A nanobody against the transcriptional regulator MntR

The surface of Eubacteriales MntR that this nanobody covers is built from helices, which present aliphatic and aromatic side chains among polar and charged ones.

Target sequence: MKKLSPSLEDYLETIHILEQQGPVHVTDIANELGLSKPSVNRAVKTLAQDGLCDHEPYGTIRLTEEGSHIASEVLFRHVTIKGFLIQQLGISEKVAEEDACRMEHVVSAETMEKLIAYIKKSQDQ

Starting nanobody: QLQLVETGGGLVKPGGSLRLSCVVSGFTIIKYWMAWVRQAPGKELEWVSDILVVGQITYYADSVKGRFTISTDNAKNTLYLQMSSLKPEDTAVYYCARTYIRGGLEFSYWGQGTQVTVSS

A model of the two together, with the target as the first chain:
Amino acid sequence: MKKLSPSLEDYLETIHILEQQGPVHVTDIANELGLSKPSVNRAVKTLAQDGLCDHEPYGTIRLTEEGSHIASEVLFRHVTIKGFLIQQLGISEKVAEEDACRMEHVVSAETMEKLIAYIKKSQDQ
Amino acid sequence: QLQLVETGGGLVKPGGSLRLSCVVSGFTIIKYWMAWVRQAPGKELEWVSDILVVGQITYYADSVKGRFTISTDNAKNTLYLQMSSLKPEDTAVYYCARTYIRGGLEFSYWGQGTQVTVSS
Repeated sequence: MKKLSPSLEDYLETIHILEQQGPVHVTDIANELGLSKPSVNRAVKTLAQDGLCDHEPYGTIRLTEEGSHIASEVLFRHVTIKGFLIQQLGISEKVAEEDACRMEHVVSAETMEKLIAYIKKSQDQ
Repeated sequence: QLQLVETGGGLVKPGGSLRLSCVVSGFTIIKYWMAWVRQAPGKELEWVSDILVVGQITYYADSVKGRFTISTDNAKNTLYLQMSSLKPEDTAVYYCARTYIRGGLEFSYWGQGTQVTVSS
């Protein structure tokens, strides 16, 4: 099973979030990530070749069902890890955001499951 | 500029139903835990329900479990609370909030609230 690079997962996550608010173009992604349009175009091409997004009419970029699923899983890990760092460890929001952005790409499903269980147990106290 | 606007409160008889809405602007709810909390007159703030939006994972306070349903419409960036079988003890100002984790009263933003009154 092919694992995406952390940078490609960031693209999927970003496109997924932007799609919630309307049609997505290369410029929107570039602005959000602080990257050049050529860099974004290369990433989108790679994602399209992997069946994770499509170019739609008028330059709109849309995630496929598979692309959306992967993006949702990455975002889920981000939000859960950030919440743990802030709530359970008292990490500042800025540091927790930065750390969660890195950790979200590497944490296994088993670790996430146990982390969620731990968080639930703490809140029930 | 971040804004959460609650609507849908009102006066209802015991056993009735209401649906609260929270329209969010300035951030995308899919990135966060979202919560409903309430404050009855002269009482402390009480957590009601929350949702991890991206995973649609929901939790409820024991006092509302089975009667209230939290949900979202992500395309409208809107959070909902469907309340049924309402009781006089549900009378409160209801707030939606962005929070870090389930079940907490520690939240980064909240709205101005909407009044729910359950009375004969």

All structures and outcomes here are computed rather than measured, so every statement about binding is a prediction. Numbering runs sequentially along each chain, not by an antibody scheme. Each candidate modifies the running best, initially the starting nanobody, whose three binding loops are CDR1, CDR2 and CDR3.

1. Substitutions p.Tyr32Ile and p.Tyr100Lys replace a CDR1 tyrosine that grazes target Val79 and a CDR3 tyrosine resting on target Ile86. Applied to this binder, they yield a far looser predicted binder. No reliable pose emerges, and the loss of either ring could be responsible.

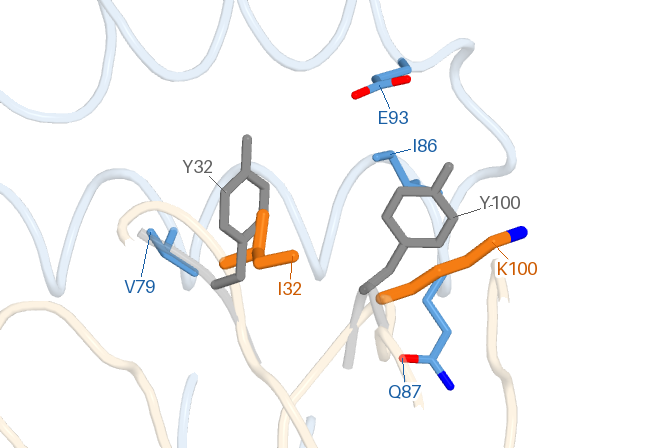
Substitutions p.Tyr32Ile and p.Tyr100Lys, with old side chains gray, new ones orange, and target Val79, Ile86, Gln87 and Glu93 blue. Each close-up shows one of several predicted models, with close polar atoms joined by dashes; the description keeps to bonds found in a majority of the models.

2. In CDR2, p.Val54Leu lengthens a side chain nestled against target Ser72, Leu75 and Phe76. The predicted outcome is a large loss of binding, with no dependable placement. Leucine is also hydrophobic, so this site probably selects for size and shape.

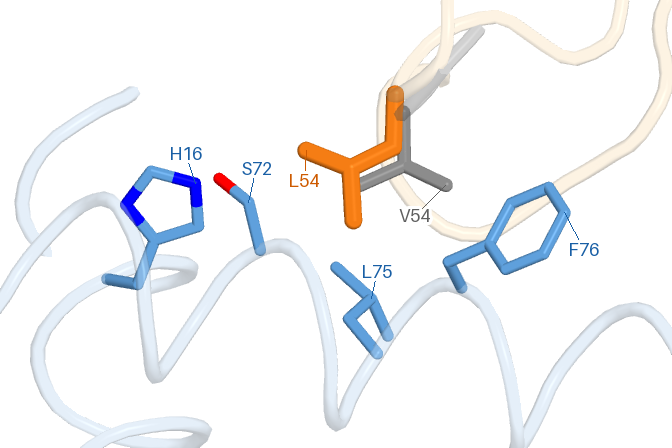
Substitution p.Val54Leu, overlaid on the earlier pose, beside target Ser72, Leu75 and Phe76.

3. This candidate pairs p.Val54Asn, at that same patch, with p.Gly103Leu, where CDR3 brushes target Gln123. Put simply, the binder is expected to stick far less tightly. Its pose is uncertain; burying a polar amide may be costly, as may replacing a flexible glycine.

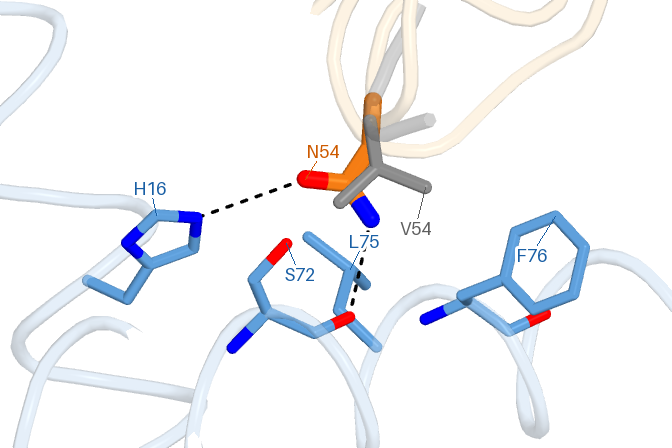
Substitution p.Val54Asn with target His16, Ser72, Leu75 and Phe76.

4. In CDR3, p.Tyr100Arg removes the ring on target Ile86, and p.Gly104Ser replaces a glycine skimming target Gln123. Once they are introduced, the modelled interaction weakens sharply and has no settled geometry. Arginine, like lysine, may be a poor stand-in for an aromatic ring.

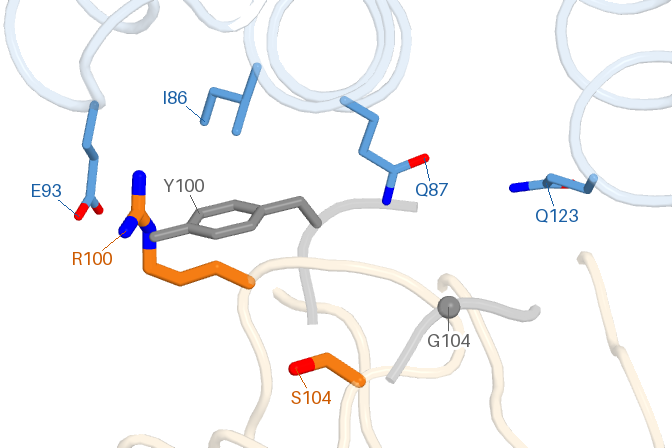
Substitutions p.Tyr100Arg and p.Gly104Ser near target Ile86, Glu93 and Gln123.

5. Here p.Gly104Ser, beside target Gln123, accompanies p.Thr99Asn, at a CDR3 position without lasting target contact. Under these substitutions, the predicted interface becomes neither appreciably stronger nor weaker. Neither new residue holds a contact, and binder Thr28 leaves target Ile17. The pair is not kept, but the apparent tolerance of serine implicates arginine in candidate 4.

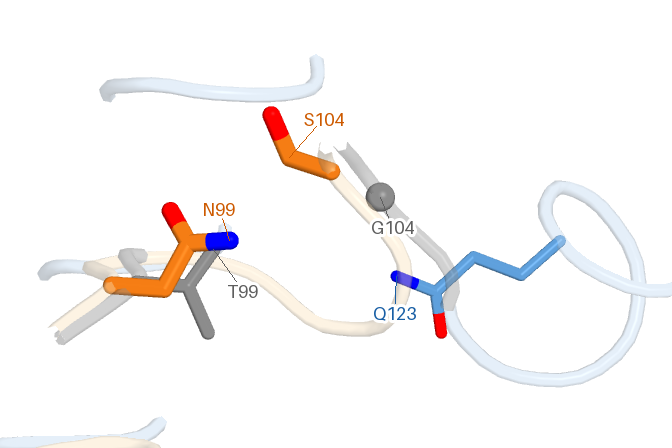
Substitutions p.Thr99Asn and p.Gly104Ser with target Gln123.

6. Substitution p.Tyr100Val shrinks the residue on target Ile86, while p.Gly104Gln adds a side chain near target Gln123. The pair weakens predicted affinity and leaves the pose unresolved. Valine may be too short to replace the ring, although glutamine could contribute.

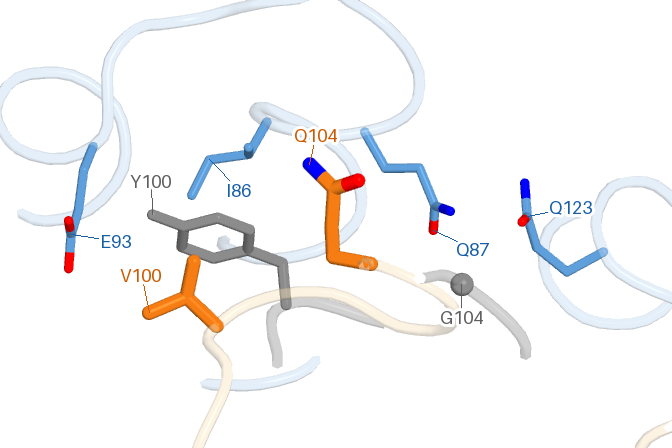
Substitutions p.Tyr100Val and p.Gly104Gln near target Ile86, Glu93 and Gln123.

7. Substitution p.Tyr32Phe removes a hydroxyl from the residue grazing target Val79, and p.Ile57Met alters a CDR2 contact with target Phe76. Together they yield a binder predicted to be roughly equivalent to the running best, which stands. Binder Phe32 has no persistent partner, while Met57 still meets target Phe76, suggesting that this contact accepts different hydrophobic shapes.

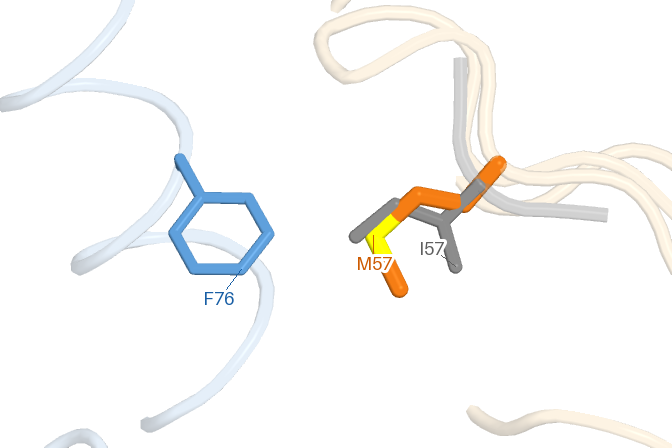
Substitution p.Ile57Met beside target Phe76.

8. Substitution p.Ile30Asn changes a CDR1 residue lying against target His16, Gln20 and Leu75; p.Ile101Leu changes a CDR3 residue against target Gln87 and Ile119. The computed outcome is a large loss of binding, without a trustworthy pose. Lost hydrophobic contact at position 30 is a plausible cause, but neither substitution is tested alone.

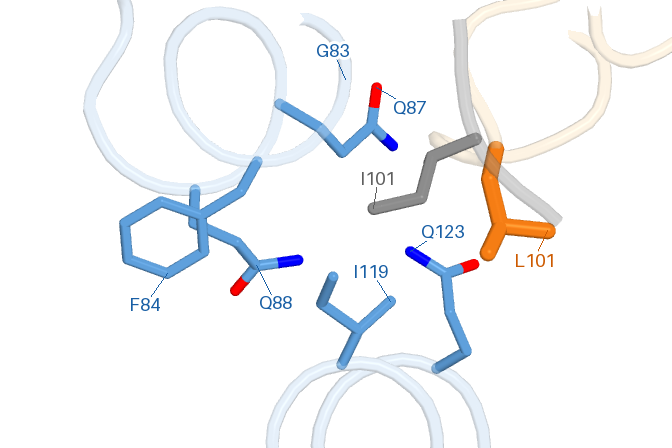
Substitution p.Ile101Leu, overlaid on the earlier pose, near target Phe84, Gln87 and Ile119.

9. Substitutions p.Leu52Tyr and p.Val54Phe put rings into CDR2, where leucine meets target Phe76 and Val79, and valine meets target Ser72, Leu75 and Phe76. In short, the binder is predicted to stick much less tightly. It cannot be placed reliably, perhaps because the added bulk crowds the helix.

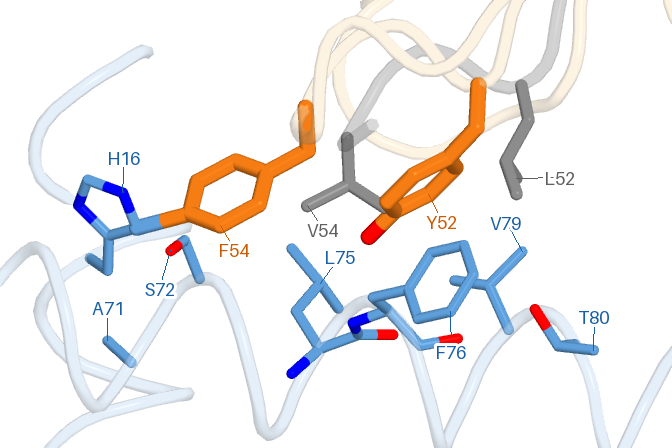
Substitutions p.Leu52Tyr and p.Val54Phe with target Ser72, Leu75, Phe76 and Val79.

10. Substitution p.Thr28Ser trims a CDR1 residue touching target Ile17 and Gln20, while p.Ile101Phe enlarges the one on target Gln87 and Ile119. Once both are introduced, the modelled interaction persists essentially unaltered, and neither is retained. Binder Phe101 reaches target Gly83, Gln87, Ile119 and Gln123, whereas Ser28 only brushes target Ile17 and Gln21. A gain and a loss may cancel.

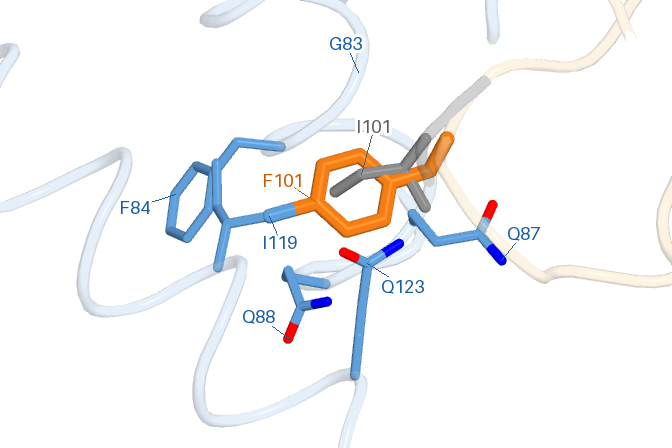
Substitution p.Ile101Phe among target Gly83, Gln87, Ile119 and Gln123.

11. Substitution p.Val54Thr exchanges a methyl for a hydroxyl against target Ser72, Leu75 and Phe76, and p.Gly104Leu adds bulk near target Gln123. Under this pair, the predicted interface becomes weaker, its geometry uncertain. Threonine resembles valine in shape, so polarity may matter too, unless the leucine is responsible.

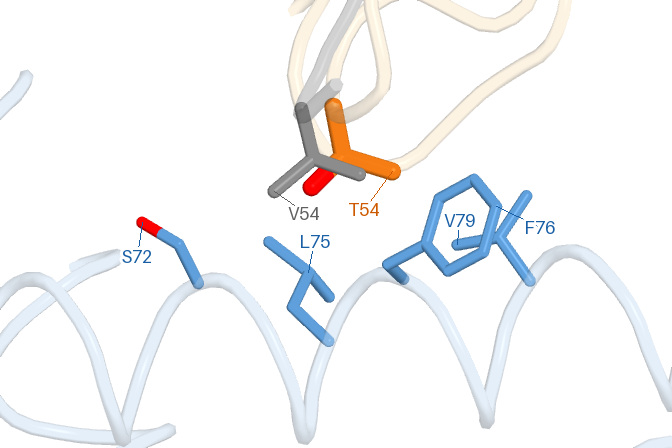
Substitution p.Val54Thr beside target Ser72, Leu75, Phe76 and Val79.

12. Substitution p.Lys31Trp replaces the CDR1 lysine lying on target Ile17, and p.Tyr100Asn replaces the ring on target Ile86. This combination greatly weakens predicted affinity. No convincing pose is available to separate crowding by tryptophan from loss of the tyrosine.

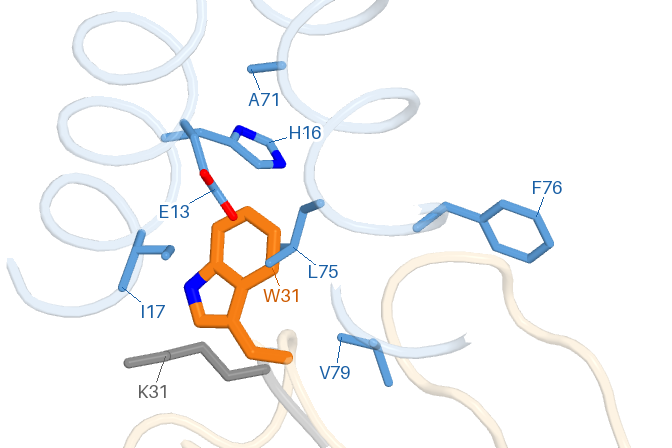
Substitution p.Lys31Trp, overlaid on the earlier pose, near target His16, Ile17 and Leu75.

13. Substitution p.Leu52Asn makes the residue on target Phe76 and Val79 polar, alongside p.Gly104Ser near target Gln123. Applied together, they yield a tighter predicted binder, which becomes the running best. Binder Asn52 stays against target Phe76 and hydrogen-bonds to target Thr80. Binder Ser104 grazes target Gln87, which gains a hydrogen bond from the backbone of binder Arg102. Serine brings no gain in earlier pairings, so the asparagine's bond is the likelier, though unproven, cause.

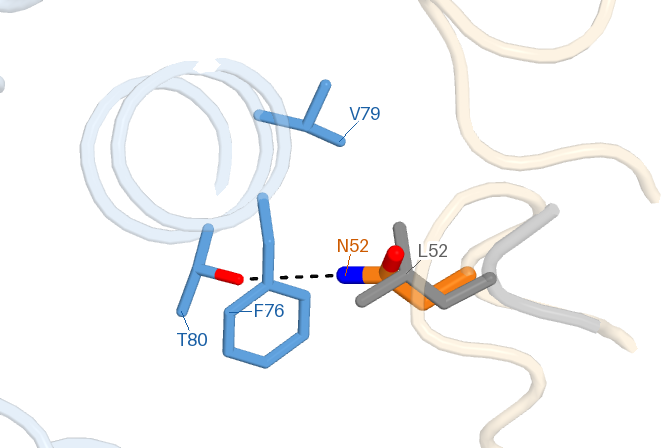
Substitution p.Leu52Asn with target Phe76, Val79 and Thr80.

14. Substitution p.Ile101Gly deletes a side chain now resting on target Gly83 and Gln87. The outcome is a predicted gain in binding, and it is carried forward. Glycine hardly touches either residue, but binder Trp33 hydrogen-bonds to the backbone of target Val79, binder Arg102 meets target Ile119, and binder Ser104 hydrogen-bonds to target Gln87. Hydrogen bonds from binder Tyr100 to target Glu93 and from the Arg102 backbone to target Gln87 disappear. The benefit probably comes from letting the loop resettle.

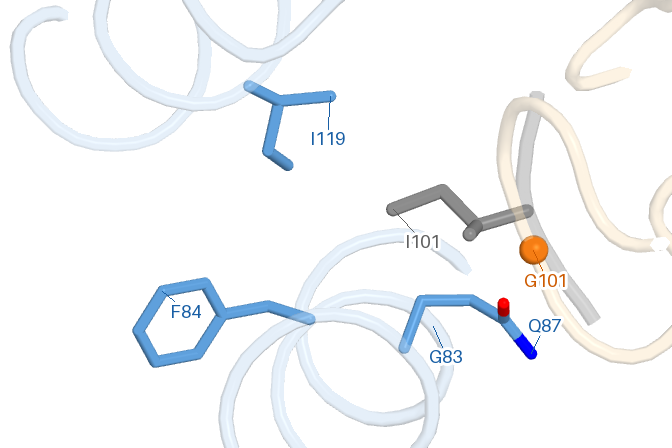
Substitution p.Ile101Gly near target Gly83, Phe84, Gln87 and Ile119.

15. Substitution p.Val54Lys brings charge to a position against target Ser72, Leu75, Phe76 and Val79. Its partner, p.Arg102Glu, reverses the charge of a residue that touches target Ile119 and Gln123 and hydrogen-bonds to the target's Ser122 backbone. Put simply, the binder is expected to stick far less tightly. The pose is unclear; a buried lysine or repulsion from target Asp124 could each explain the loss.

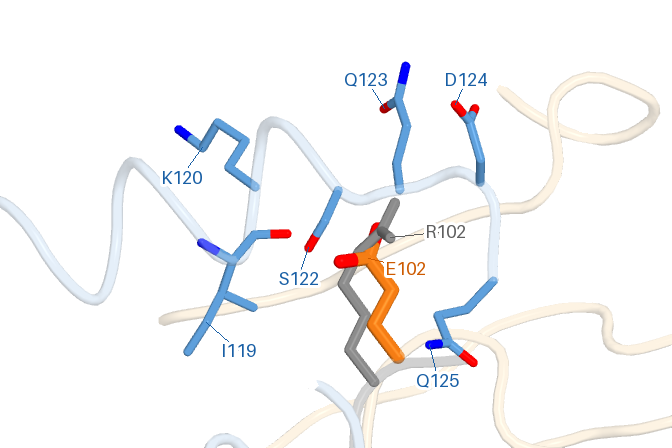
Substitution p.Arg102Glu, overlaid on the earlier pose, beside target Ile119, Ser122, Gln123 and Asp124.

16. Substitution p.Ile30Leu reshapes the residue on target Gln20 and Leu75, while p.Gly101Trp places an indole where glycine skims target Gly83 and Gln87. Once they are introduced, the modelled interaction strengthens, and both are kept. Binder Leu30 retains those partners, while Trp101 spreads across target Gly83, Phe84, Gln87, Gln88, Tyr118 and Ile119. Binder Trp33 and Tyr59 reach target Ile119, and binder Arg98 forms a salt bridge with target Glu93. Binder Thr28 releases target Gln20 and Gln21, and Trp33 loses its hydrogen bond. The indole plausibly fills space between helices, helping by a different route from glycine, although leucine may share the credit.

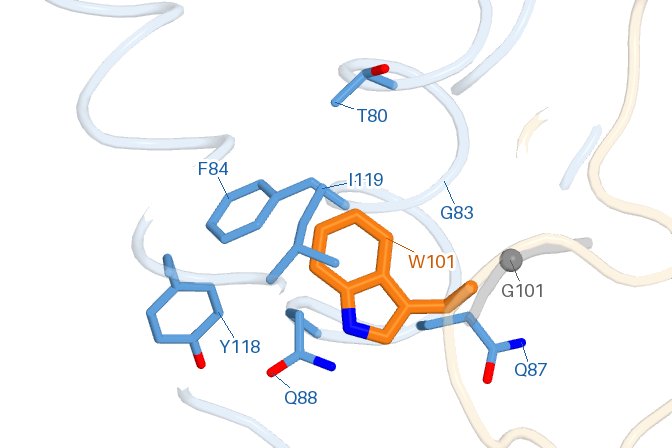
Substitution p.Gly101Trp among target Gly83, Phe84, Gln87, Gln88, Tyr118 and Ile119.

17. In CDR2, p.Ile57Leu alters a contact with target Phe76, and p.Thr58Ile replaces a residue with no regular target partner. Under this pair, the predicted interface becomes stronger, and both are retained. Binder Leu57 still touches target Phe76, binder Ile58 remains unengaged, and binder Val54 loses target Val79. These contacts do not explain the gain.

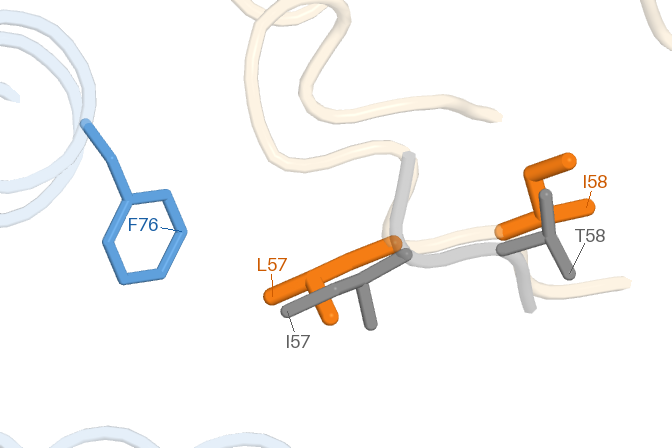
Substitutions p.Ile57Leu and p.Thr58Ile with target Phe76.

Candidate 17 is the overall best, with a confidently modelled interface and far stronger predicted binding than the start. Relative to the starting nanobody, it carries p.Ile30Leu, p.Leu52Asn, p.Ile57Leu, p.Thr58Ile, p.Ile101Trp and p.Gly104Ser.

Final sequence: QLQLVETGGGLVKPGGSLRLSCVVSGFTILKYWMAWVRQAPGKELEWVSDINVVGQLIYYADSVKGRFTISTDNAKNTLYLQMSSLKPEDTAVYYCARTYWRGSLEFSYWGQGTQVTVSS

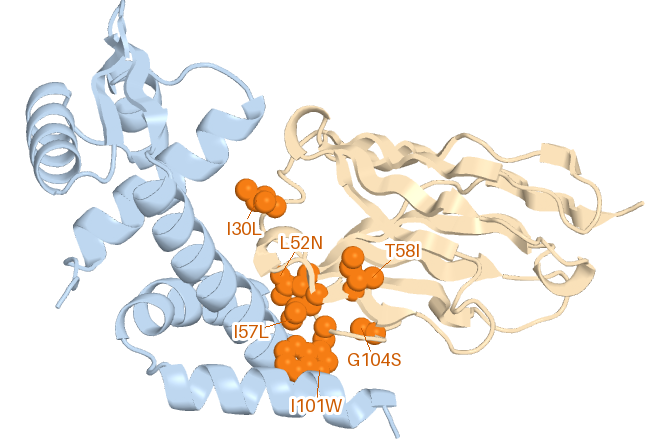
The whole final complex, with MntR pale blue, the nanobody pale orange, and side chains that differ from the start as orange spheres.

The predictions favor aliphatic side chains around target Leu75 and Phe76: leucine at binder positions 30 and 57 and, most clearly, a compact valine at 54. Beside them, binder Asn52 suits the hydroxyl of target Thr80. In CDR3, they favor tyrosine at 100 against target Ile86 and Glu93, and a broad tryptophan at 101 between target Phe84 and Ile119, although size alone does not predict the results at that position. Polar contacts complete the modelled interface: binder Lys31, Arg98 and Arg102 pair with target Glu97, Glu93 and Asp124 respectively, and binder Ser104 and Glu106 hydrogen-bond to target Gln87. The predictions disfavor enlarging binder position 54. On the weaker evidence of paired substitutions, they also disfavor polar residues at 30 or 54, replacing Tyr100, and reversing the charge at 102.